A tyrosine on one helix of ribosome hibernation promoting factor, with a valine beside it and acidic side chains nearby, is the landmark of the site considered here. This bacterial protein is the target, and the binder is a helical miniprotein of 84 residues.

Target sequence: MQLNISGHQLDITDALRDHVTEKMSRLERHFDKITNVQVTLEVEKLRQKAEATLHVAGGEVVALAESTDMYVAIDQLTDKLDRQLIKHKEKYIDRLQGANDR

Starting binder sequence: SRKKIKKLFDKIEKKMNKALKNQPEEVKEEVKEAFKNIAEYSLETNRPLDEVILYIKHSAENVAQFKGLEKLKEDIEEEIKKAQ

Modelled complex:
């Protein structure tokens, strides 16, 4: 897995980087074929925003979360990505099973 | 651990309301909203205690940047220690 982390209007501390890395690595352990992950962290006034684009087998998964705390935003993002990865995997398996149904 | 998390937030709320009495309304709203959001997320998604403590510690650091709220950070950290 290749992970890139970018910040807008904030310094990405080692603690913040470690937290993102831990959460994305947890997704990789549960979902094979995650190749590239781009995470963007942004502060806009009182909002802490986290966005990710994950490259997976058969496509791309994108999610956005925001909160008053960046660690919460990252964890909300991870929860959304997990749900989207499950849906993506189910669609991919359904396509393969439909092709084999003959 | 959901009961433990709720007790921790209840104790933090009491400390927070006391510390905020003499603060401007904008500061009160910002601090209350931050901890309300953390509590709601933590309880609704059943977050483990170690993650909830991370959220609370980070917000307490931000709160300490307001004039007169440095002691609130210390009080919150003491409540965290009691909860562990």

The tyrosine is the target's Y71. It shares its helix with V72, D75, Q76 and D79, while T68 and D69 lie in the preceding loop and H19, K23 and R26 on another helix. The starting binder meets this surface with N37 and Y41 from its second helix, R47 from a loop, and E51, L54, Y55 and H58 from its third helix.

Each variant is made from the working design, the best one so far, and compared with it. All structures and outcomes are computed predictions, and none has been confirmed by experiment.

## Variant 1: Y41L

Placed in the starting design, Y41L shifts predicted binding unfavorably. The binder's Y41 lies against target V72, D75 and Q76, and makes hydrogen bonds to D79 and to the backbone of D75 and Q76. With leucine there, the binder has no reliable placement on the target. Leucine is hydrophobic but shorter and branched, and probably cannot cover this stretch of helix as a flat ring does. The starting sequence remains the working design.

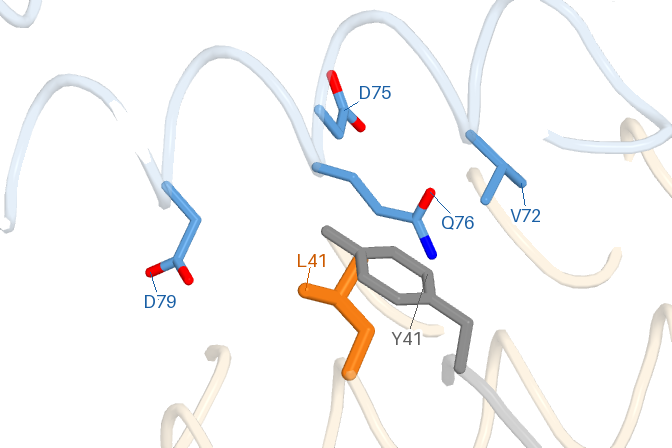
Y41L beside target V72, D75, Q76 and D79, with the old side chain in gray, the new one in orange and the target's residues in blue. Only one of the repeated predictions is pictured each time, with dashes for its possible hydrogen bonds; the text follows the consensus of the predictions, so the two can differ.

## Variant 2: E33T/Y55L

Set against the working design, E33T/Y55L ranks lower for predicted binding. The binder's E33, on the second helix, only grazes target T68, whereas its Y55 rests on Y71, V72 and D75 and forms a hydrogen bond to D75. The variant yields no dependable model of the complex. Loss of the tyrosine, which serves both nonpolar and acidic partners, is the likelier cause, although the two replacements cannot be separated. Neither is kept.

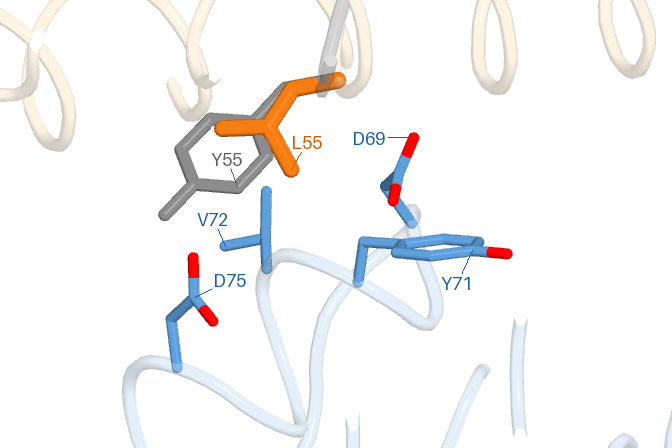
Y55L with target D69, Y71, V72 and D75.

## Variant 3: Y55V/S59K

The Y55V/S59K variant is expected to bind less strongly, and its position on the target is uncertain. Valine has neither the reach of the binder's Y55 nor a hydroxyl for target D75, and it suits a helix less well. One turn along, S59 makes only a glancing contact with target D69. A lysine could in principle pair with that aspartate, but any such benefit is not enough here, and the pair is set aside.

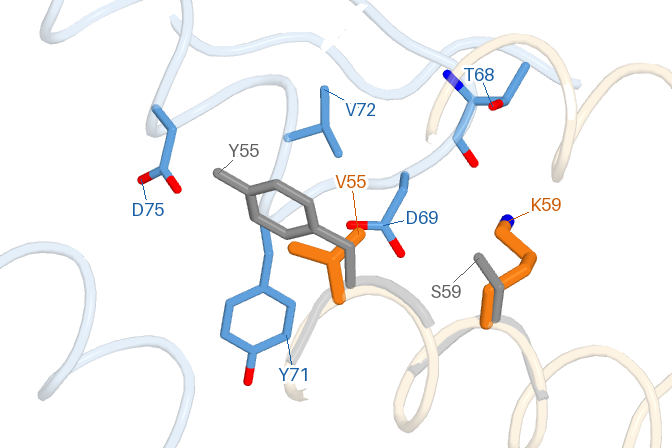
Y55V/S59K laid onto the earlier design's pose, with target T68, D69, Y71, V72 and D75.

## Variant 4: L54N

With the replacement L54N, the binder underperforms the working design in the prediction. Its L54 leans on the ring of target Y71, and with asparagine no clear binding arrangement emerges. The two side chains are similar in size, so polarity is a plausible explanation: an amide is costly to remove from water and gains little against an aromatic face. Leucine stays.

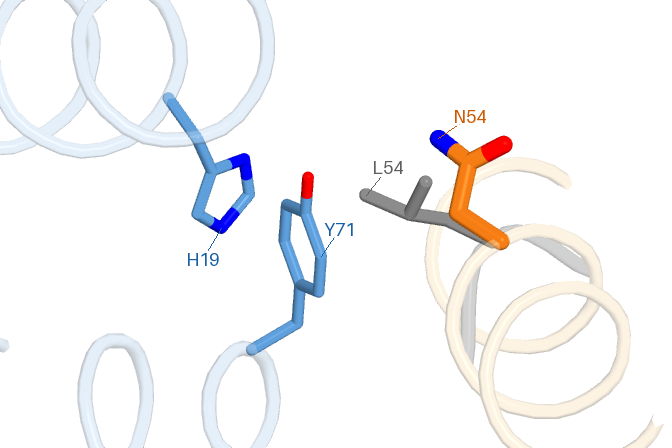
L54N superimposed on the earlier design's pose, near target H19 and Y71.

## Variant 5: H58S

After H58S, the predicted affinity for the target is far higher. The binder's H58 hydrogen-bonds to target D69 and presses against both D69 and Y71. Serine keeps the hydrogen bond and the Y71 contact with a much smaller side chain. Elsewhere, binder E30 now touches target L46, binder R47 adds a salt bridge to D75 and binder L54 reaches H19, while binder E51 loses its bridge to R26.

A reasonable inference is that a compact hydroxyl satisfies D69 while letting the surrounding surfaces settle together better than an imidazole allows. H58S enters the working design.

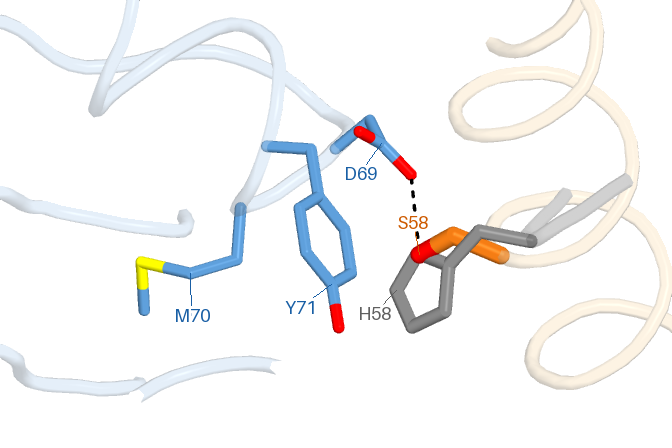
H58S with target D69, M70 and Y71.

## Variant 6: Y41F

Upon Y41F, the complex is predicted to form more readily. Phenylalanine preserves the packing against target V72, D75 and Q76 and gives up the hydrogen bond to D79. Two recently gained contacts, binder R47 with target D75 and binder L54 with target H19, also disappear.

These losses do not explain an improvement. They do suggest that the ring is the useful part of the residue, and the hydroxyl may cost as much to desolvate as its bond returns. The working design now carries Y41F and H58S.

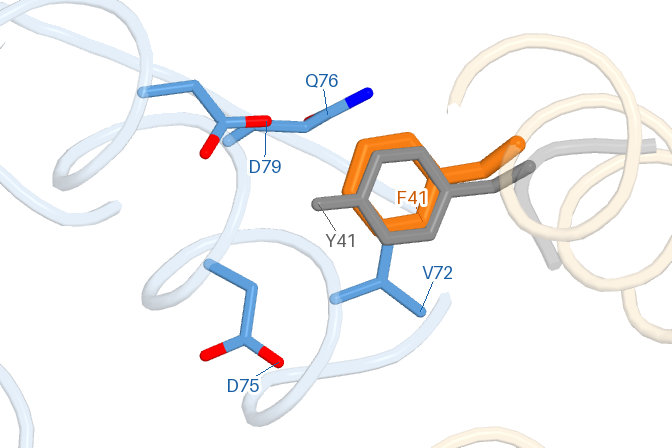
Y41F with target V72, D75, Q76 and D79.

## Variant 7: F41M

Introducing F41M into the working design shifts modelled binding sharply for the worse. Methionine still meets target V72 and Q76, but loses the contact that phenylalanine makes with D75. A thin, flexible chain appears to be a poor substitute for a rigid ring spanning all three residues, even though both are hydrophobic. F41 is retained.

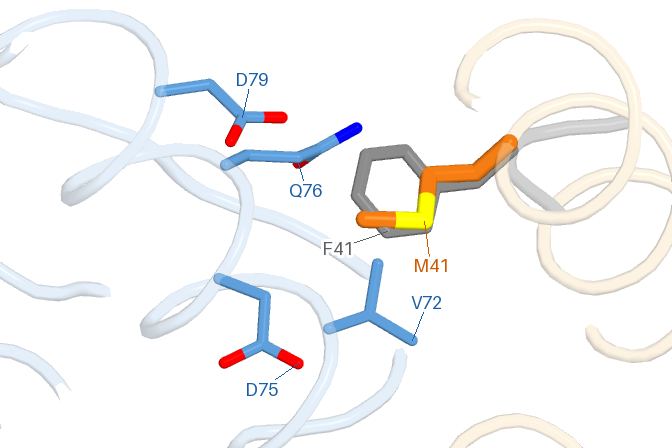
F41M with target V72, D75, Q76 and D79.

## Variant 8: N37Y/Y55R

Compared with the working design, N37Y/Y55R ranks far lower for computed binding and has no trustworthy docked position. The binder's N37, hydrogen-bonded to target T68 at the start, now merely brushes it, and tyrosine adds considerable bulk there. Arginine at binder position 55 might pair with target D75, but would bring a charge to the Y71 and V72 surface that the tyrosine covers. Either replacement could be responsible, and both are dropped.

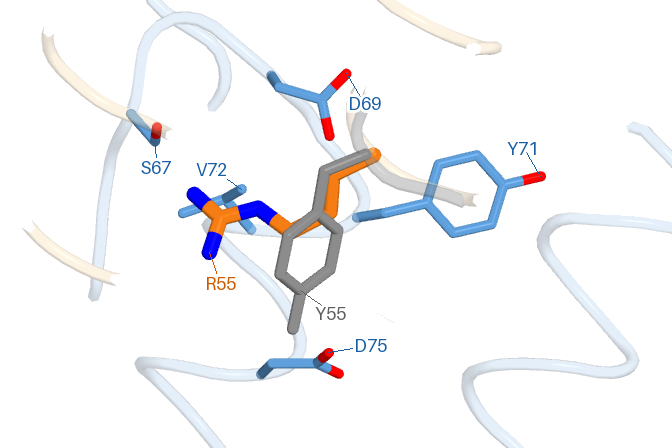
Y55R laid onto the earlier design's pose, with target S67, D69, Y71, V72 and D75.

## Variant 9: L54Y/S59A

The L54Y/S59A variant is predicted to bind much less strongly. In the working design, binder L54 sits against target Y71, and binder S59 by now forms a hydrogen bond to D69. The variant enlarges the first side chain and removes the hydroxyl from the second, and the model no longer settles on a complex. Crowding, the missing bond or both may be at work. The working design is unchanged.

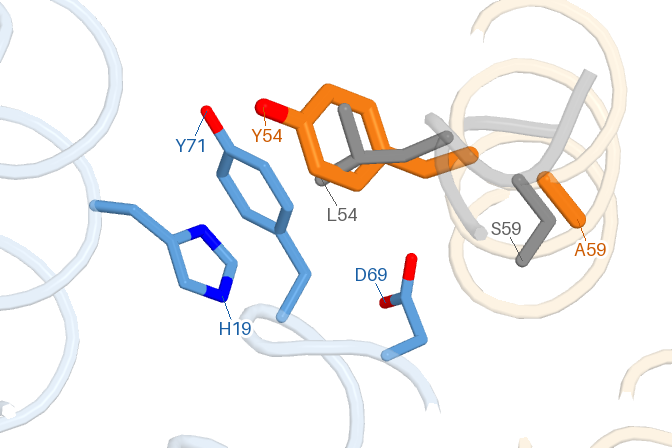
L54Y/S59A with target H19, D69 and Y71.

## Variant 10: L54W

The single replacement L54W falls far short of the working design in the prediction. Leucine's contact with target Y71 gives way to a complex too uncertain to interpret. Because binder S59 is untouched, a large aromatic at position 54 is evidently enough to do harm. Taken with L54N, this suggests a space suited to a nonpolar side chain of moderate size, and leucine is kept.

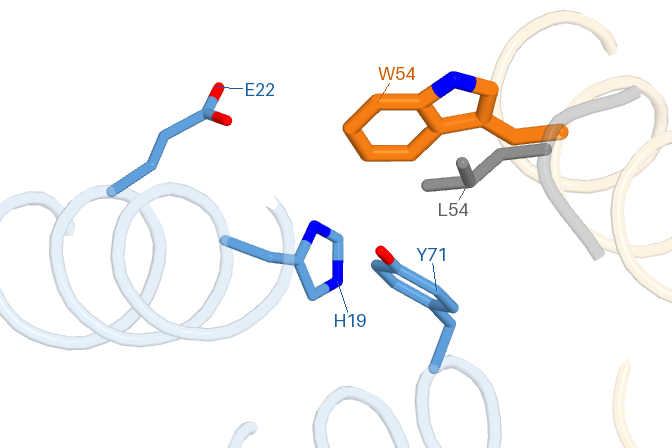
L54W with target H19, E22 and Y71.

## Variant 11: R47D

After R47D, the computed affinity is far lower, with no well-defined placement of the binder. The loop residue R47 forms a salt bridge with target D79, despite lying near the like charge of target K23. Aspartate would remove that repulsion, but it also breaks the bridge and brings a negative charge toward D75 and D79. The target's acids seem to be the more important neighbors, and arginine stays.

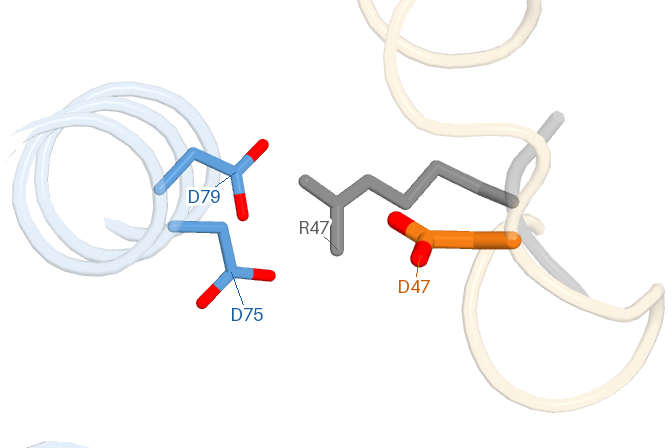
R47D superimposed on the earlier design's pose, with target D75 and D79.

## Variant 12: E51D

With E51D, the complex is expected to form about as readily as before. Aspartate, like the binder's glutamate, makes a salt bridge with target K23 and lies close to the like charge of D75. A new contact between binder I38 and target D69 brings no evident advantage. The position apparently tolerates a shorter side chain when the charge is preserved. The working design keeps E51.

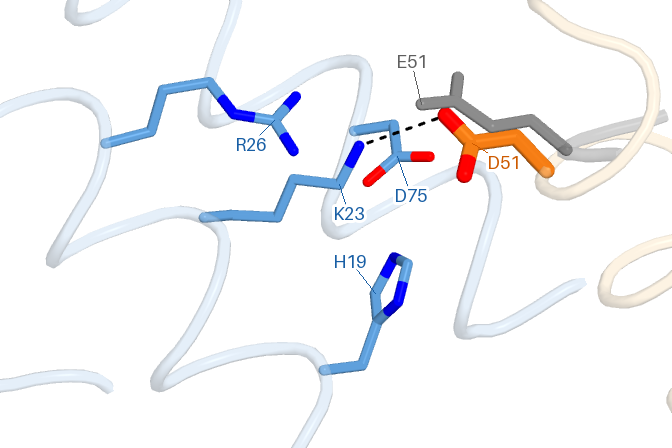
E51D with target H19, K23, R26 and D75.

## Variant 13: F41H

F41H, when placed in the working design, causes a large unfavorable shift in predicted binding. Phenylalanine covers target V72, D75 and Q76, whereas the histidine variant cannot be placed with confidence. Histidine is flat and aromatic, but smaller and much more polar. Alongside the leucine and methionine results, this points to a preference for a broad, nonpolar six-membered ring. F41 remains.

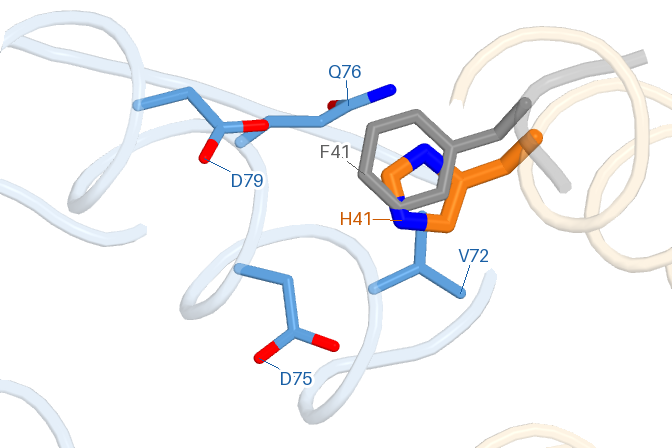
F41H with target V72, D75, Q76 and D79.

## Variant 14: S58R

Benchmarked against the working design, S58R ranks far lower for predicted binding. The binder's serine hydrogen-bonds to target D69 and touches Y71. Arginine offers a complementary charge to D69, yet no convincing complex results. Its length probably cannot be accommodated, in keeping with the advantage of serine over histidine. The replacement is not adopted.

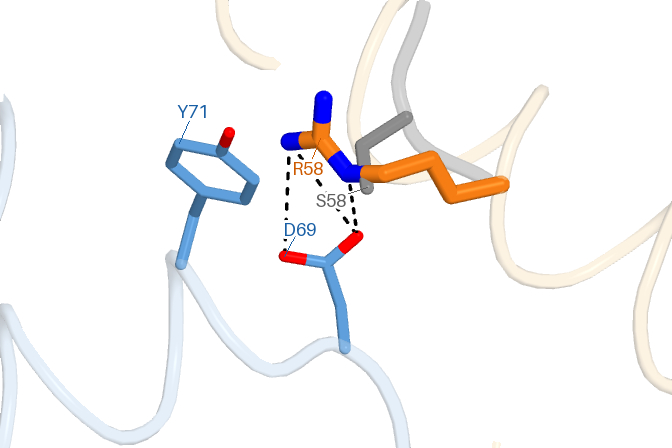
S58R with target D69 and Y71.

## Variant 15: R47Y/Y55F

The R47Y/Y55F variant is expected to bind far more weakly, and its binding geometry is unresolved. Two polar links to the target's acidic helix are removed together: the salt bridge from binder R47 to D79 and the hydrogen bond from binder Y55 to D75. Phenylalanine could still cover target Y71 and V72, but without Y55F alone the value of that hydroxyl is unknown. Both original residues are kept.

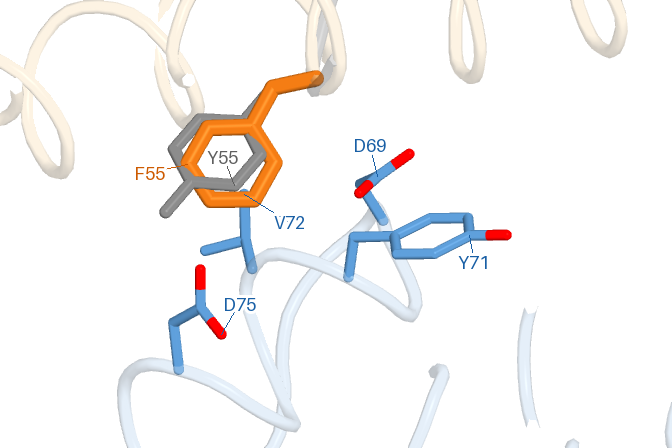
Y55F laid onto the earlier design's pose, with target D69, Y71, V72 and D75.

## Variant 16: I12V/F66H

The paired replacement I12V/F66H outperforms the working design in the prediction. Position 12 lies on the binder's first helix and position 66 on its third, and neither touches the target consistently before or after. The one new contact is a backbone hydrogen bond between binder S59 and target D69. A small adjustment of the binder's helices could be responsible, but the contacts do not establish this or show which replacement matters. Both are carried forward.

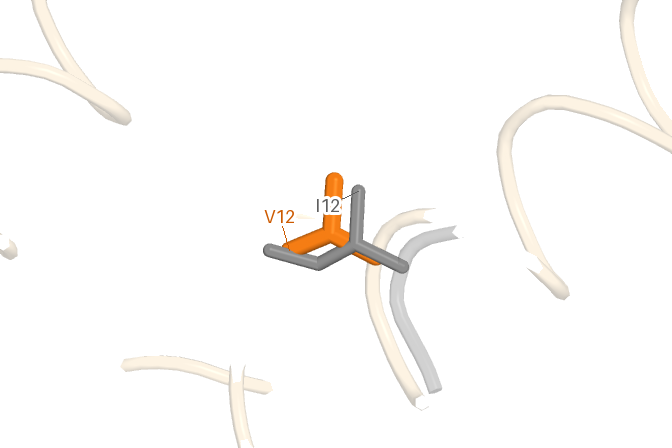
I12V, with no target residue close enough to be drawn.

## Variant 17: E30R

After E30R, the modelled affinity is much lower. On the binder's second helix, E30 rests against target L46, whereas arginine finds no lasting partner. The binder shifts on the target, and its S59 loses the backbone hydrogen bond to D69. Since the glutamate shows no salt bridge to the target, it is unclear whether charge or size causes the movement. E30 is retained.

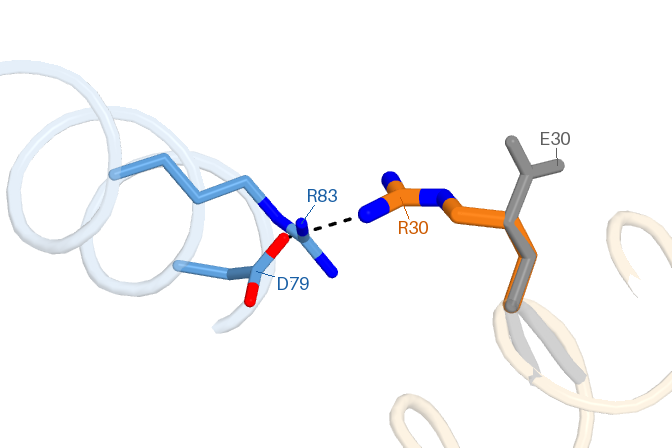
E30R with the old binder laid onto the new pose, near target D79 and R83.

## Variant 18: S58G

Upon S58G, the complex is predicted to form far less readily. Glycine loses serine's hydrogen bond to target D69 and its contact with Y71, and only skims D69. The neighboring binder S59 also loses a hydrogen bond to D69, and a new contact between binder A34 and target T68 does not compensate. Small size alone therefore seems insufficient: the hydroxyl probably matters, and glycine may also loosen the helix. Serine stays.

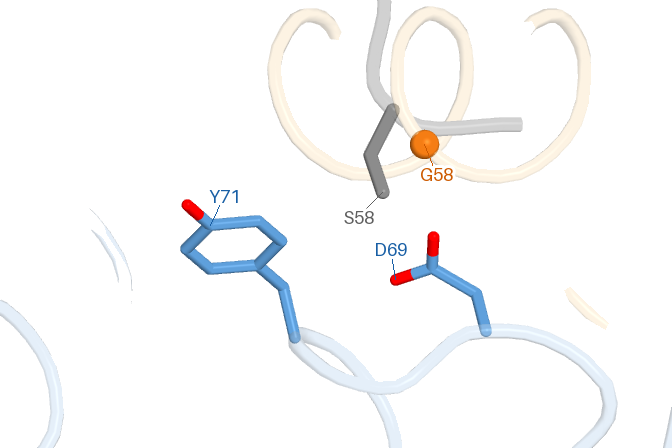
S58G with target D69 and Y71.

## The final design and the preferences of the site

The best design overall carries I12V/Y41F/H58S/F66H and ranks far above the starting binder for predicted binding, with a confidently modelled interface.

Final binder sequence: SRKKIKKLFDKVEKKMNKALKNQPEEVKEEVKEAFKNIAEFSLETNRPLDEVILYIKSSAENVAQHKGLEKLKEDIEEEIKKAQ

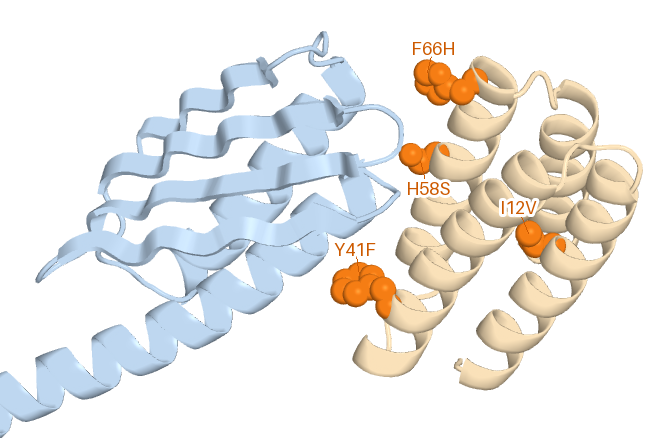
The whole final complex, with the target in pale blue, the binder in pale orange and the side chains that differ from the start as orange spheres.

The predictions favor a binder that covers the target's Y71 and V72 with closely fitted side chains. At binder position 41, phenylalanine does best, tyrosine is workable, and leucine, methionine and histidine are disfavored. Position 54 prefers leucine against Y71 to a polar amide or a bulky ring. Y55 combines packing with a hydrogen bond to target D75, and every variant that replaces it fares worse, although each also carries a second change.

Around this patch, the predictions favor small hydroxyl groups facing target D69. Serine at binder position 58 is much better than histidine, arginine or glycine, and S59 bonds to the same aspartate. Complementary charges complete the interface: in the final model, binder R47 pairs with target D75 and D79, and binder E51 with K23 and R26. Aspartate serves about equally at 51 but is strongly disfavored at 47. On the binder's second helix, I38 adds packing against target V72, and E30 against target L46 is preferred to arginine. Changes away from the interface can also help, as V12 and H66 do together. What the predictions chiefly discourage is losing the six-membered ring at 41, adding bulk at 54 or 58, removing the side chain at 58, and reversing the charge at 30 or 47.